# Tuning a minibinder against a beta-lactamase repressor

Target, a beta-lactamase repressor from Eubacteriales: MKKIPKSELLVMNFIWDKGIDKIPAREVANYMENSHGWTKGTTGKVLSRLSDKGFLEFEKDGRNTIYTIKVKHEEYLKFETKDFLELIHKNSIHSFISSLGCENEMSDDDIKELEQWLKKMK

Starting binder, 65 residues: SLLTELQAAMDDLEDLIASLRAERARLGPGDRFDRALVDAKIQITQELHGLLAGIHARQEAREAQ

In silico complex, binder last:
Amino acid sequence: MKKIPKSELLVMNFIWDKGIDKIPAREVANYMENSHGWTKGTTGKVLSRLSDKGFLEFEKDGRNTIYTIKVKHEEYLKFETKDFLELIHKNSIHSFISSLGCENEMSDDDIKELEQWLKKMK
Amino acid sequence: SLLTELQAAMDDLEDLIASLRAERARLGPGDRFDRALVDAKIQITQELHGLLAGIHARQEAREAQ
């Protein structure tokens, strides 16, 4: 799963808030025009990008395009939360733990506490 | 020293918490996912800060002996 930019998140927030599995493209376009002033073309491009990223799946029903949700709100929230934790770990905490354990003789119990906390966050 | 490194890490986490709270304050009622995400980030950062604070306090006690 990949992080999505603000424009794509605006569309997903609307779709998730509807609480339905499928939504017509025109309904999304109408909402985005009324709420954010987007053209139908702009909304269509964003929906296409979300489909390319696996968040939505489209199908043609006659002349209509229908989108099915493939990534639920709670699934994306868990992904972003995990991604944030990995960013903290990569930028500070893993390097910090390794440094402290080698240079400053951190106790085994304290090291274990931090490792257990990291494990719970996965 | 361990105390110095712990304090530096805790200070960095405090700055991150302040930044996240500023982000939270700019979000409105219509930003439900963004608010839930920032709140989750604050909670995680606070949990880590608390763990480091505990380690810091135990190390202070050990060095006082």

The site is mostly helical. The binder's first helix lies against target F96, L100 and F84. Its second runs from target N13 and W16, past L77 and F84, to W117 and the acidic D110 and E113.

Every structure and binding effect here is computed, not measured. Each mutant is built on and compared with the incumbent, the best design so far. Swaps always refer to binder residues.

## 1. E5D + L51R

E5D + L51R has a predicted cost for complex formation. No reliable pose emerges, so any explanation is tentative. Binder L51 sat against target E113, L114 and W117, and a charged arginine may suit that largely greasy patch poorly. Shortening E5, which touched target L100, could also contribute.

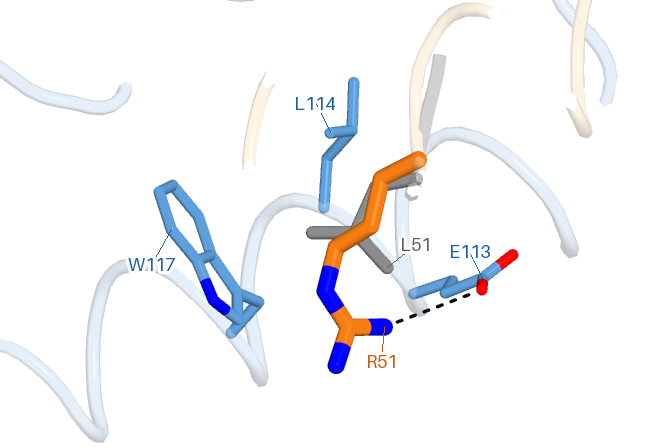
L51R beside target E113, L114 and W117, with the old side chain gray, the new one orange and target residues blue. Throughout, dashed lines are the polar contacts of just the one model drawn; only those that persist from model to model count as bonds in the text.

## 2. E5P + F33Y + D34L

Here's my read on E5P + F33Y + D34L: a large predicted gain in affinity. Binder P5 meets target F96, whereas E5 met L100. Y33 keeps the old ring's contacts with target N13, W16 and H73, and reaches D17. L34 trades a salt bridge to target K6 for packing against K6, L9, L10 and N13.

The binder backbone at G30, R32 and Y33 now hydrogen-bonds to target N13. That suggests snugger seating, though no single swap can take the credit. This becomes the incumbent.

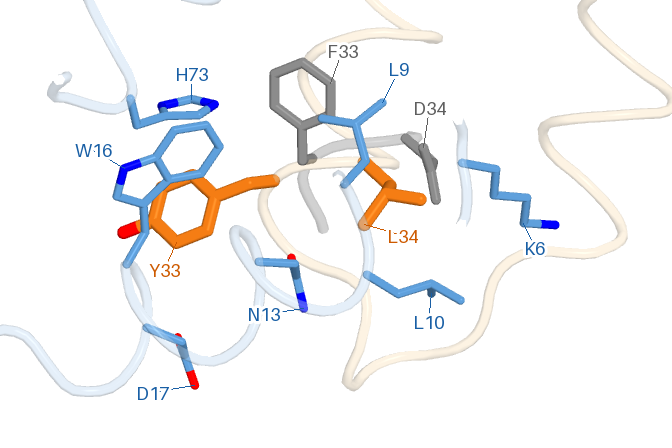
F33Y + D34L among target K6, L9, L10, N13, W16, D17 and H73.

## 3. L6Y + L16F

With L6Y + L16F, the binder's modelled hold loosens sharply. Binder Y6 adds target L100 to its F96 contact, but F16 keeps only F84 and loses I88. Binder L2 and P5 also come off target F96. The bigger rings may be displacing their neighbors.

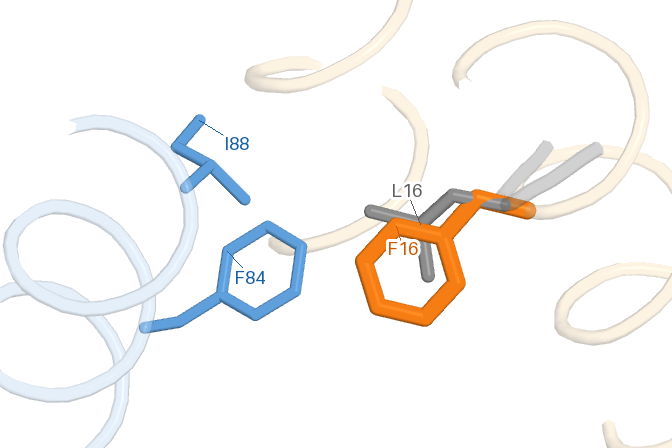
L16F next to target F84 and I88.

## 4. L37F + A40R

The L37F + A40R variant is predicted to bind better. Binder L37 touched target L77 and E80, while F37 nestles among L9, W16, Y76 and L77, a plausible home for an aromatic ring. R40 lies against target L77, which alanine only grazed. Either swap could be helping, and both carry forward.

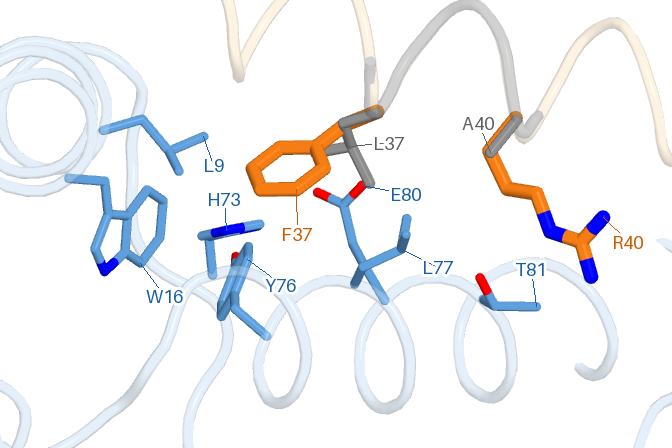
L37F + A40R with target L9, W16, Y76, L77 and nearby residues.

## 5. P5L + K41I

P5L + K41I comes out as probably a much worse binder, with no trustworthy pose in the prediction. Binder P5 had rested on target F96 and S99. K41 had lain on target F84 and formed a salt bridge with E80, which isoleucine cannot do.

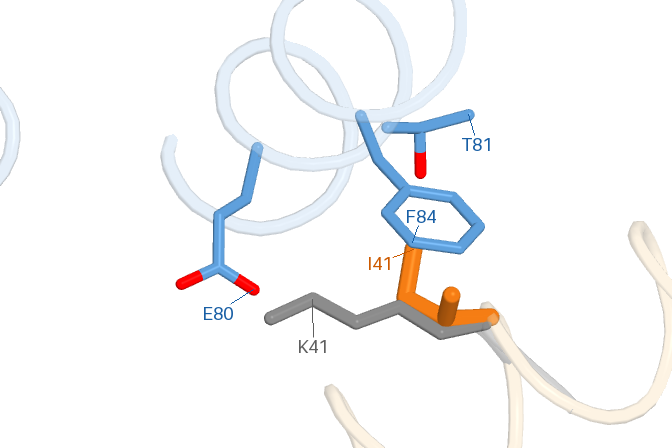
K41I laid onto the earlier pose, near target E80, T81 and F84.

## 6. L27Y + F37Q

For L27Y + F37Q, the computed consequence is a large loss in binding. Binder position 27 only brushes target K6 either way. Q37 retains target L9, Y76 and L77 but loses W16, so I suspect the polar amide is a poor substitute for the ring.

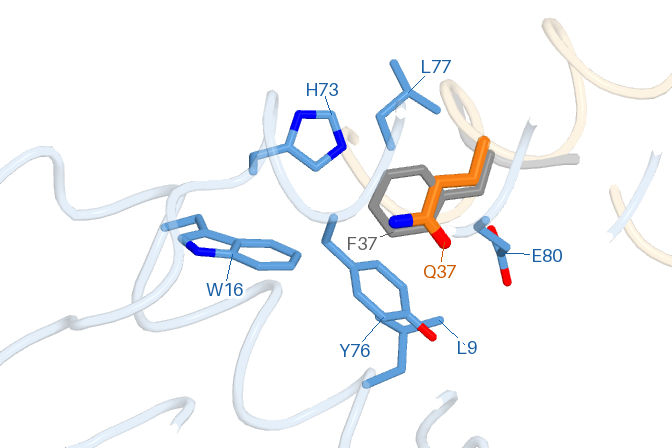
F37Q facing target L9, W16, Y76 and L77.

## 7. P5G + K41H

My read on P5G + K41H is a steep drop in predicted affinity. Glycine leaves binder position 5 hardly touching target F96. H41 hydrogen-bonds to target T81 and stays on F84, but the E80 salt bridge is gone. The pose shifts, and binder G30 and R32 lose their bonds to target N13.

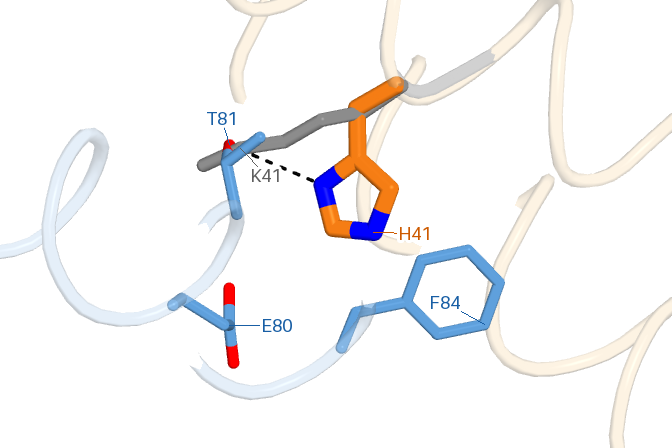
K41H near target E80, T81 and F84, with the old binder laid onto the new pose.

## 8. K41Q

With K41Q alone, the predicted grip weakens greatly. Glutamine still contacts target F84 but cannot form the salt bridge with E80, and the binder's backbone bonds to target N13 disappear too. I infer that the lysine helps position this stretch of helix, even though it sits near the like-charged target K3.

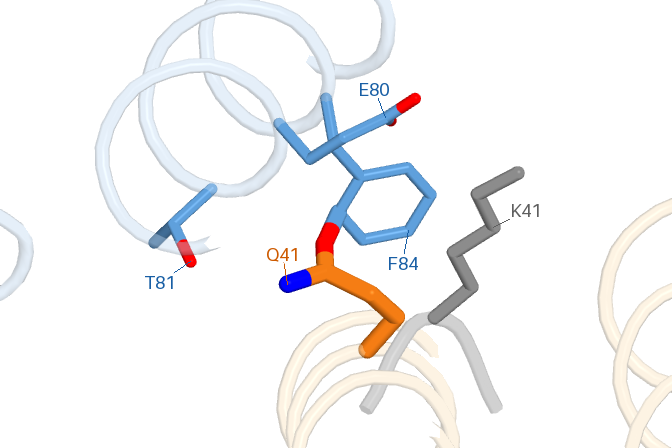
K41Q alongside target E80, T81 and F84.

## 9. K41E

The K41E variant is expected to bind far worse. It too keeps only target F84, and it puts a negative charge where target E80 had a positive partner. Binder L16 loses target F84 and I88, and G30 loses N13. Since neutral glutamine also suffers, the missing salt bridge is a likelier common cause than repulsion alone.

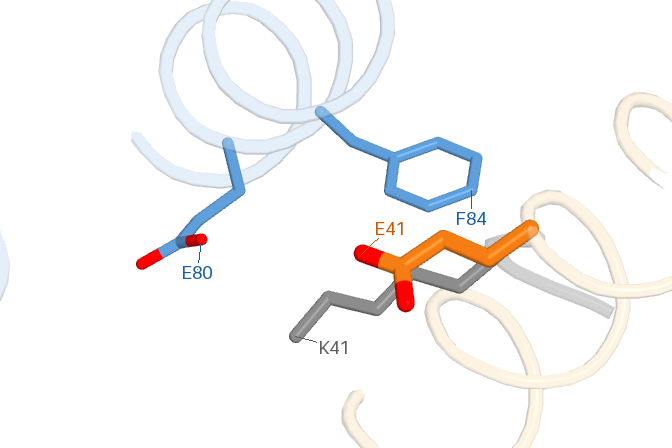
K41E beside target E80 and F84.

## 10. D12P + L48M + R58S

I'd label D12P + L48M + R58S a weaker binder, going by the prediction. Binder M48 adds target I88 to I93 and W117, but S58 gives up the salt bridges to D110 and E113. Binder I44 and E47 lose packing and a hydrogen bond, respectively, with target W117. P12 scarcely meets the target, though a mid-helix proline may distort the binder.

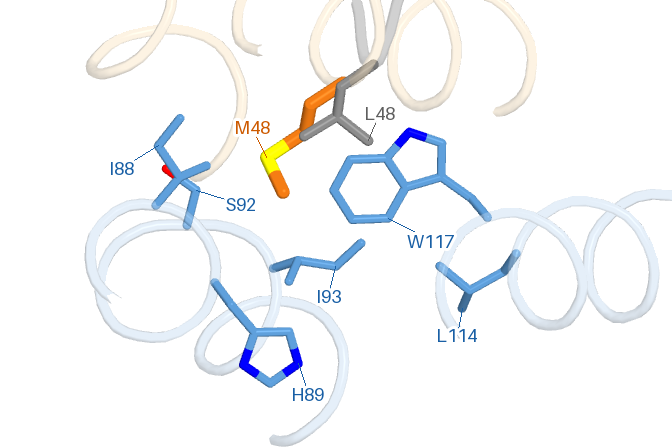
L48M with target I88, I93, W117 and their neighbors.

## 11. Y33N

Y33N brings a large predicted loss in complex formation. Binder Y33 spanned target N13, W16, D17 and H73, while asparagine reaches only N13. It makes a hydrogen bond to that residue's backbone, but binder G30, R32 and L34 lose their N13 contacts. The ring's broad surface apparently supports this whole corner.

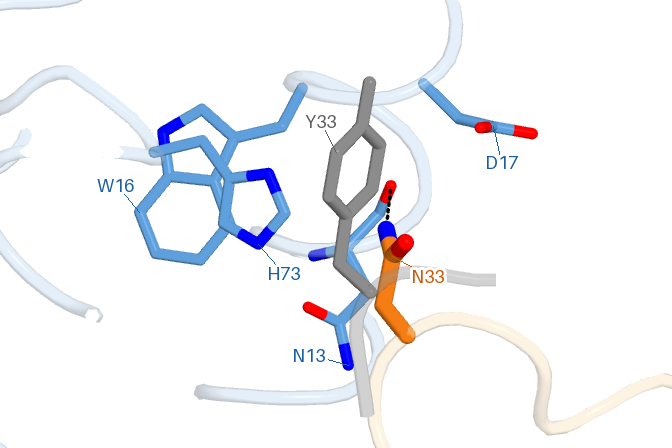
Y33N against target N13, W16, D17 and H73.

## 12. L52F

My read on L52F is a gain in predicted affinity. In the incumbent, binder L52 just skims target I93. Phenylalanine reaches F96 and L114, plausibly filling hydrophobic space that leucine left open. Binder P5 picks up target L100, and I44 exchanges T81 for L85 and M121, although L16 loses I88. This is the new incumbent.

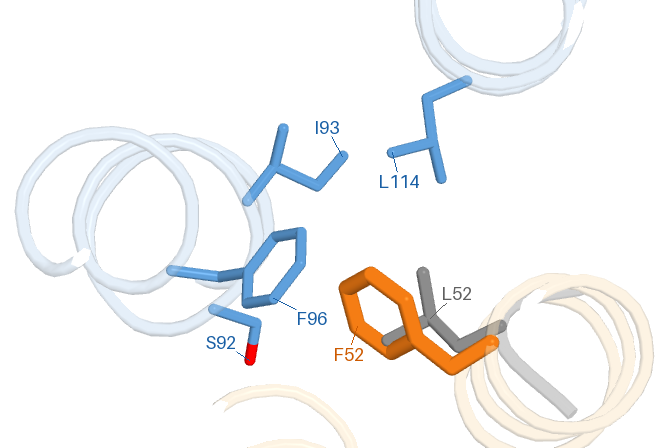
L52F among target S92, I93, F96 and L114.

## 13. L2F + L13I + K41A

With L2F + L13I + K41A, the modelled hold slackens badly. There is no dependable pose to inspect. Binder L2 had fitted against target F96, L100 and M106, while L13 was peripheral. Alanine removes the salt bridge to target E80, so the earlier K41 results could explain this without convicting L2F.

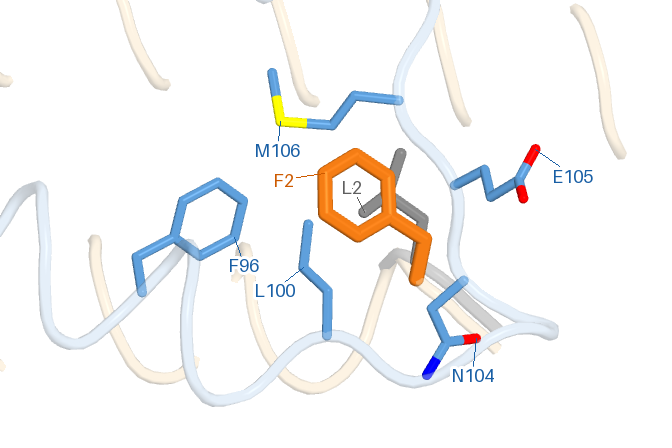
L2F laid onto the earlier pose, near target F96, L100 and M106.

## 14. L13M + L16F + F52Y

The L13M + L16F + F52Y variant binds far worse in the model. Binder M13 finds no lasting contact, F16 stays on target F84, and Y52 keeps F96 and L114. Binder A9 comes off target F96, but the contacts hardly explain so large a drop. A hydroxyl in greasy surroundings is one suspect, and L16F, also present in mutant 3, is another.

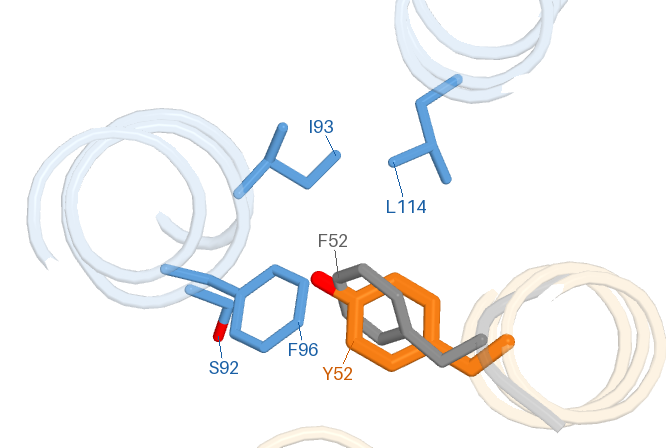
F52Y near target S92, I93, F96 and L114.

## 15. L51I

L51I goes down as probably neutral for predicted binding. Isoleucine touches the same target E113, L114 and W117 as leucine, suggesting that either aliphatic shape fits. The incumbent keeps L51.

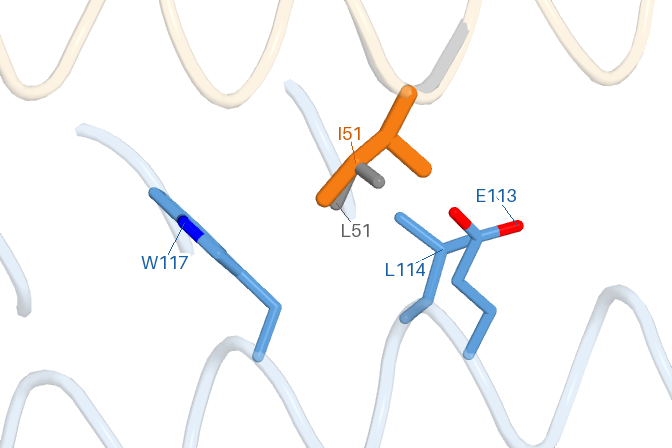
L51I against target E113, L114 and W117.

## 16. S1D + R32S + L48I

The computed effect of S1D + R32S + L48I on binding is a loss. Binder position 1 loses its backbone hydrogen bond to target N104. S32 keeps the backbone bond to target N13 but drops the D17 salt bridge. I48 preserves target I93 and W117, so I lean toward blaming the polar losses, though binder I44 also leaves target M121.

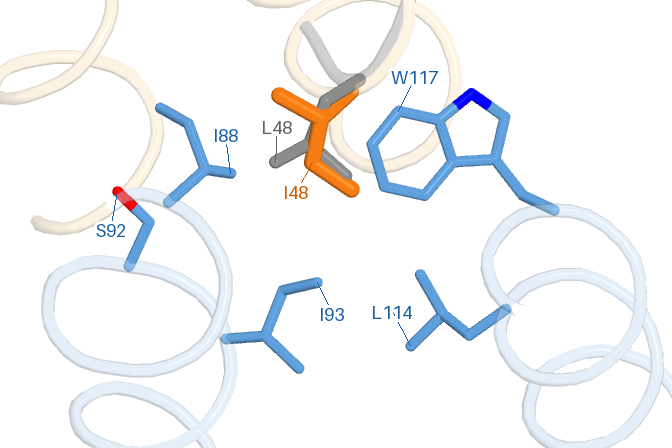
L48I with target I93, W117 and surrounding residues.

## 17. I44H + L51F + F52L

I read I44H + L51F + F52L as a major loss of predicted affinity. No convincing pose results. Histidine brings polarity where binder I44 met target F84, L85, W117 and M121, and F51 adds bulk beside W117. F52L also reverses a swap that helped by itself.

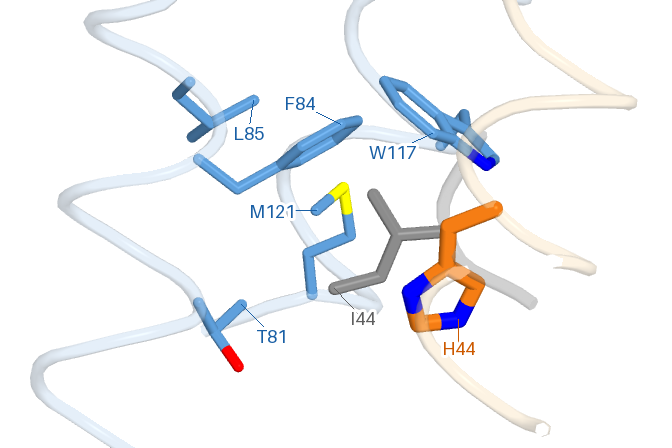
I44H near target F84, L85, W117 and M121.

## 18. A36M + F37H

With A36M + F37H, the expected hold loosens. Binder M36 reaches target H73, where alanine only skirted L77. H37 hydrogen-bonds to target H73 and E80 but loses L9 and W16. As with glutamine, a polar group here seems not to replace the lost hydrophobic packing.

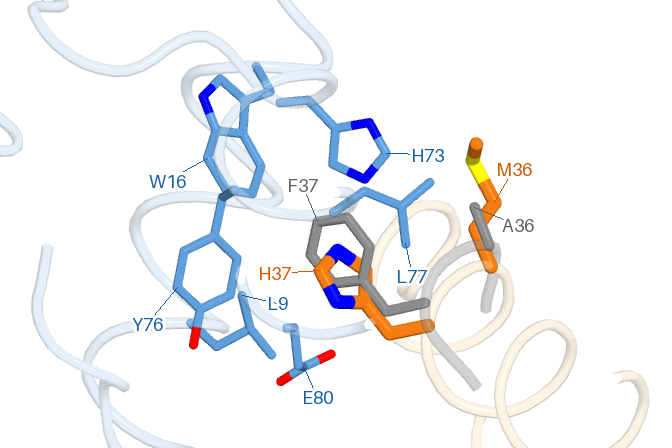
A36M + F37H with target L9, W16, H73, Y76, L77 and E80.

## 19. L2T + F37W + R58N

The L2T + F37W + R58N variant is predicted to bind much worse, and its pose is unresolved. Threonine offers target F96, L100 and M106 less greasy surface, tryptophan may overfill the space F37 occupied, and asparagine cannot form salt bridges with target D110 and E113. These effects can't be separated.

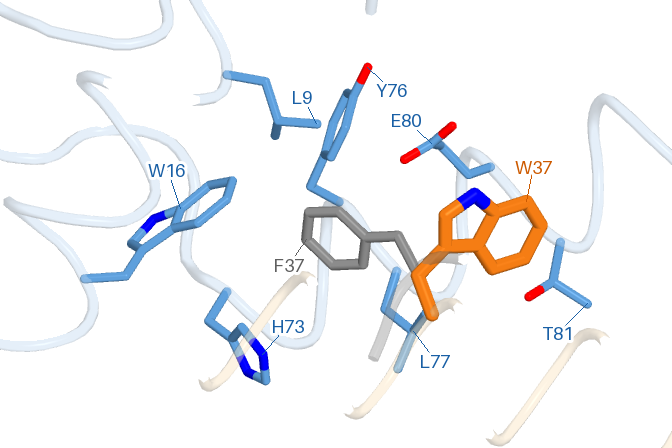
F37W amid target L9, W16, Y76 and L77.

## The overall best

Mutant 12 comes out on top, carrying E5P + F33Y + D34L + L37F + A40R + L52F. It has a confidently modelled interface and is predicted to bind far better than the start.

Final sequence: SLLTPLQAAMDDLEDLIASLRAERARLGPGDRYLRAFVDRKIQITQELHGLFAGIHARQEAREAQ

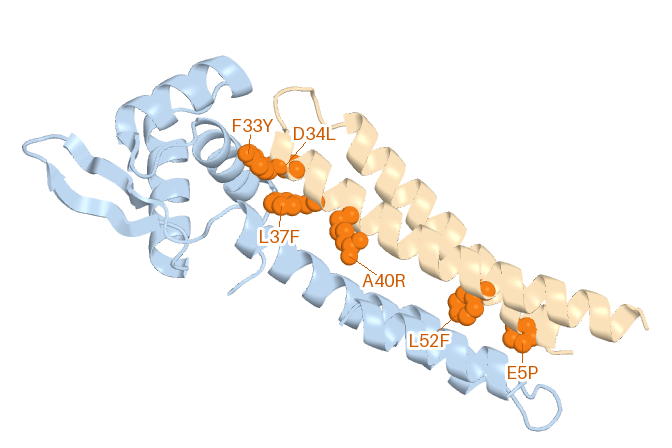
The final complex, with the target pale blue, the binder pale orange and side chains changed from the start as orange spheres.

## What this target wants

Single swaps give the firmest advice. The predictions favor binder K41 opposite target E80, an aromatic Y33 across target N13 and W16, and F52 against target F96 and L114. Binder position 51 takes leucine or isoleucine. Avoid glutamine or glutamate at 41 and asparagine at 33.

Combined swaps give softer support for binder F37 beside target W16 and Y76, L34 by target L9, and R40 on target L77. They also favor keeping binder L2 and P5 on target F96 and L100, and aliphatic I44 and L48 by target W117. At the edges, the preferred designs pair binder R32 with target D17, and R58 with D110 and E113.

Be wary of polar residues at binder positions 37, 44 and 52, bigger rings at 6 and 16, and proline within the first helix at 12. Each appears only alongside other swaps, but always in mutants predicted to bind worse.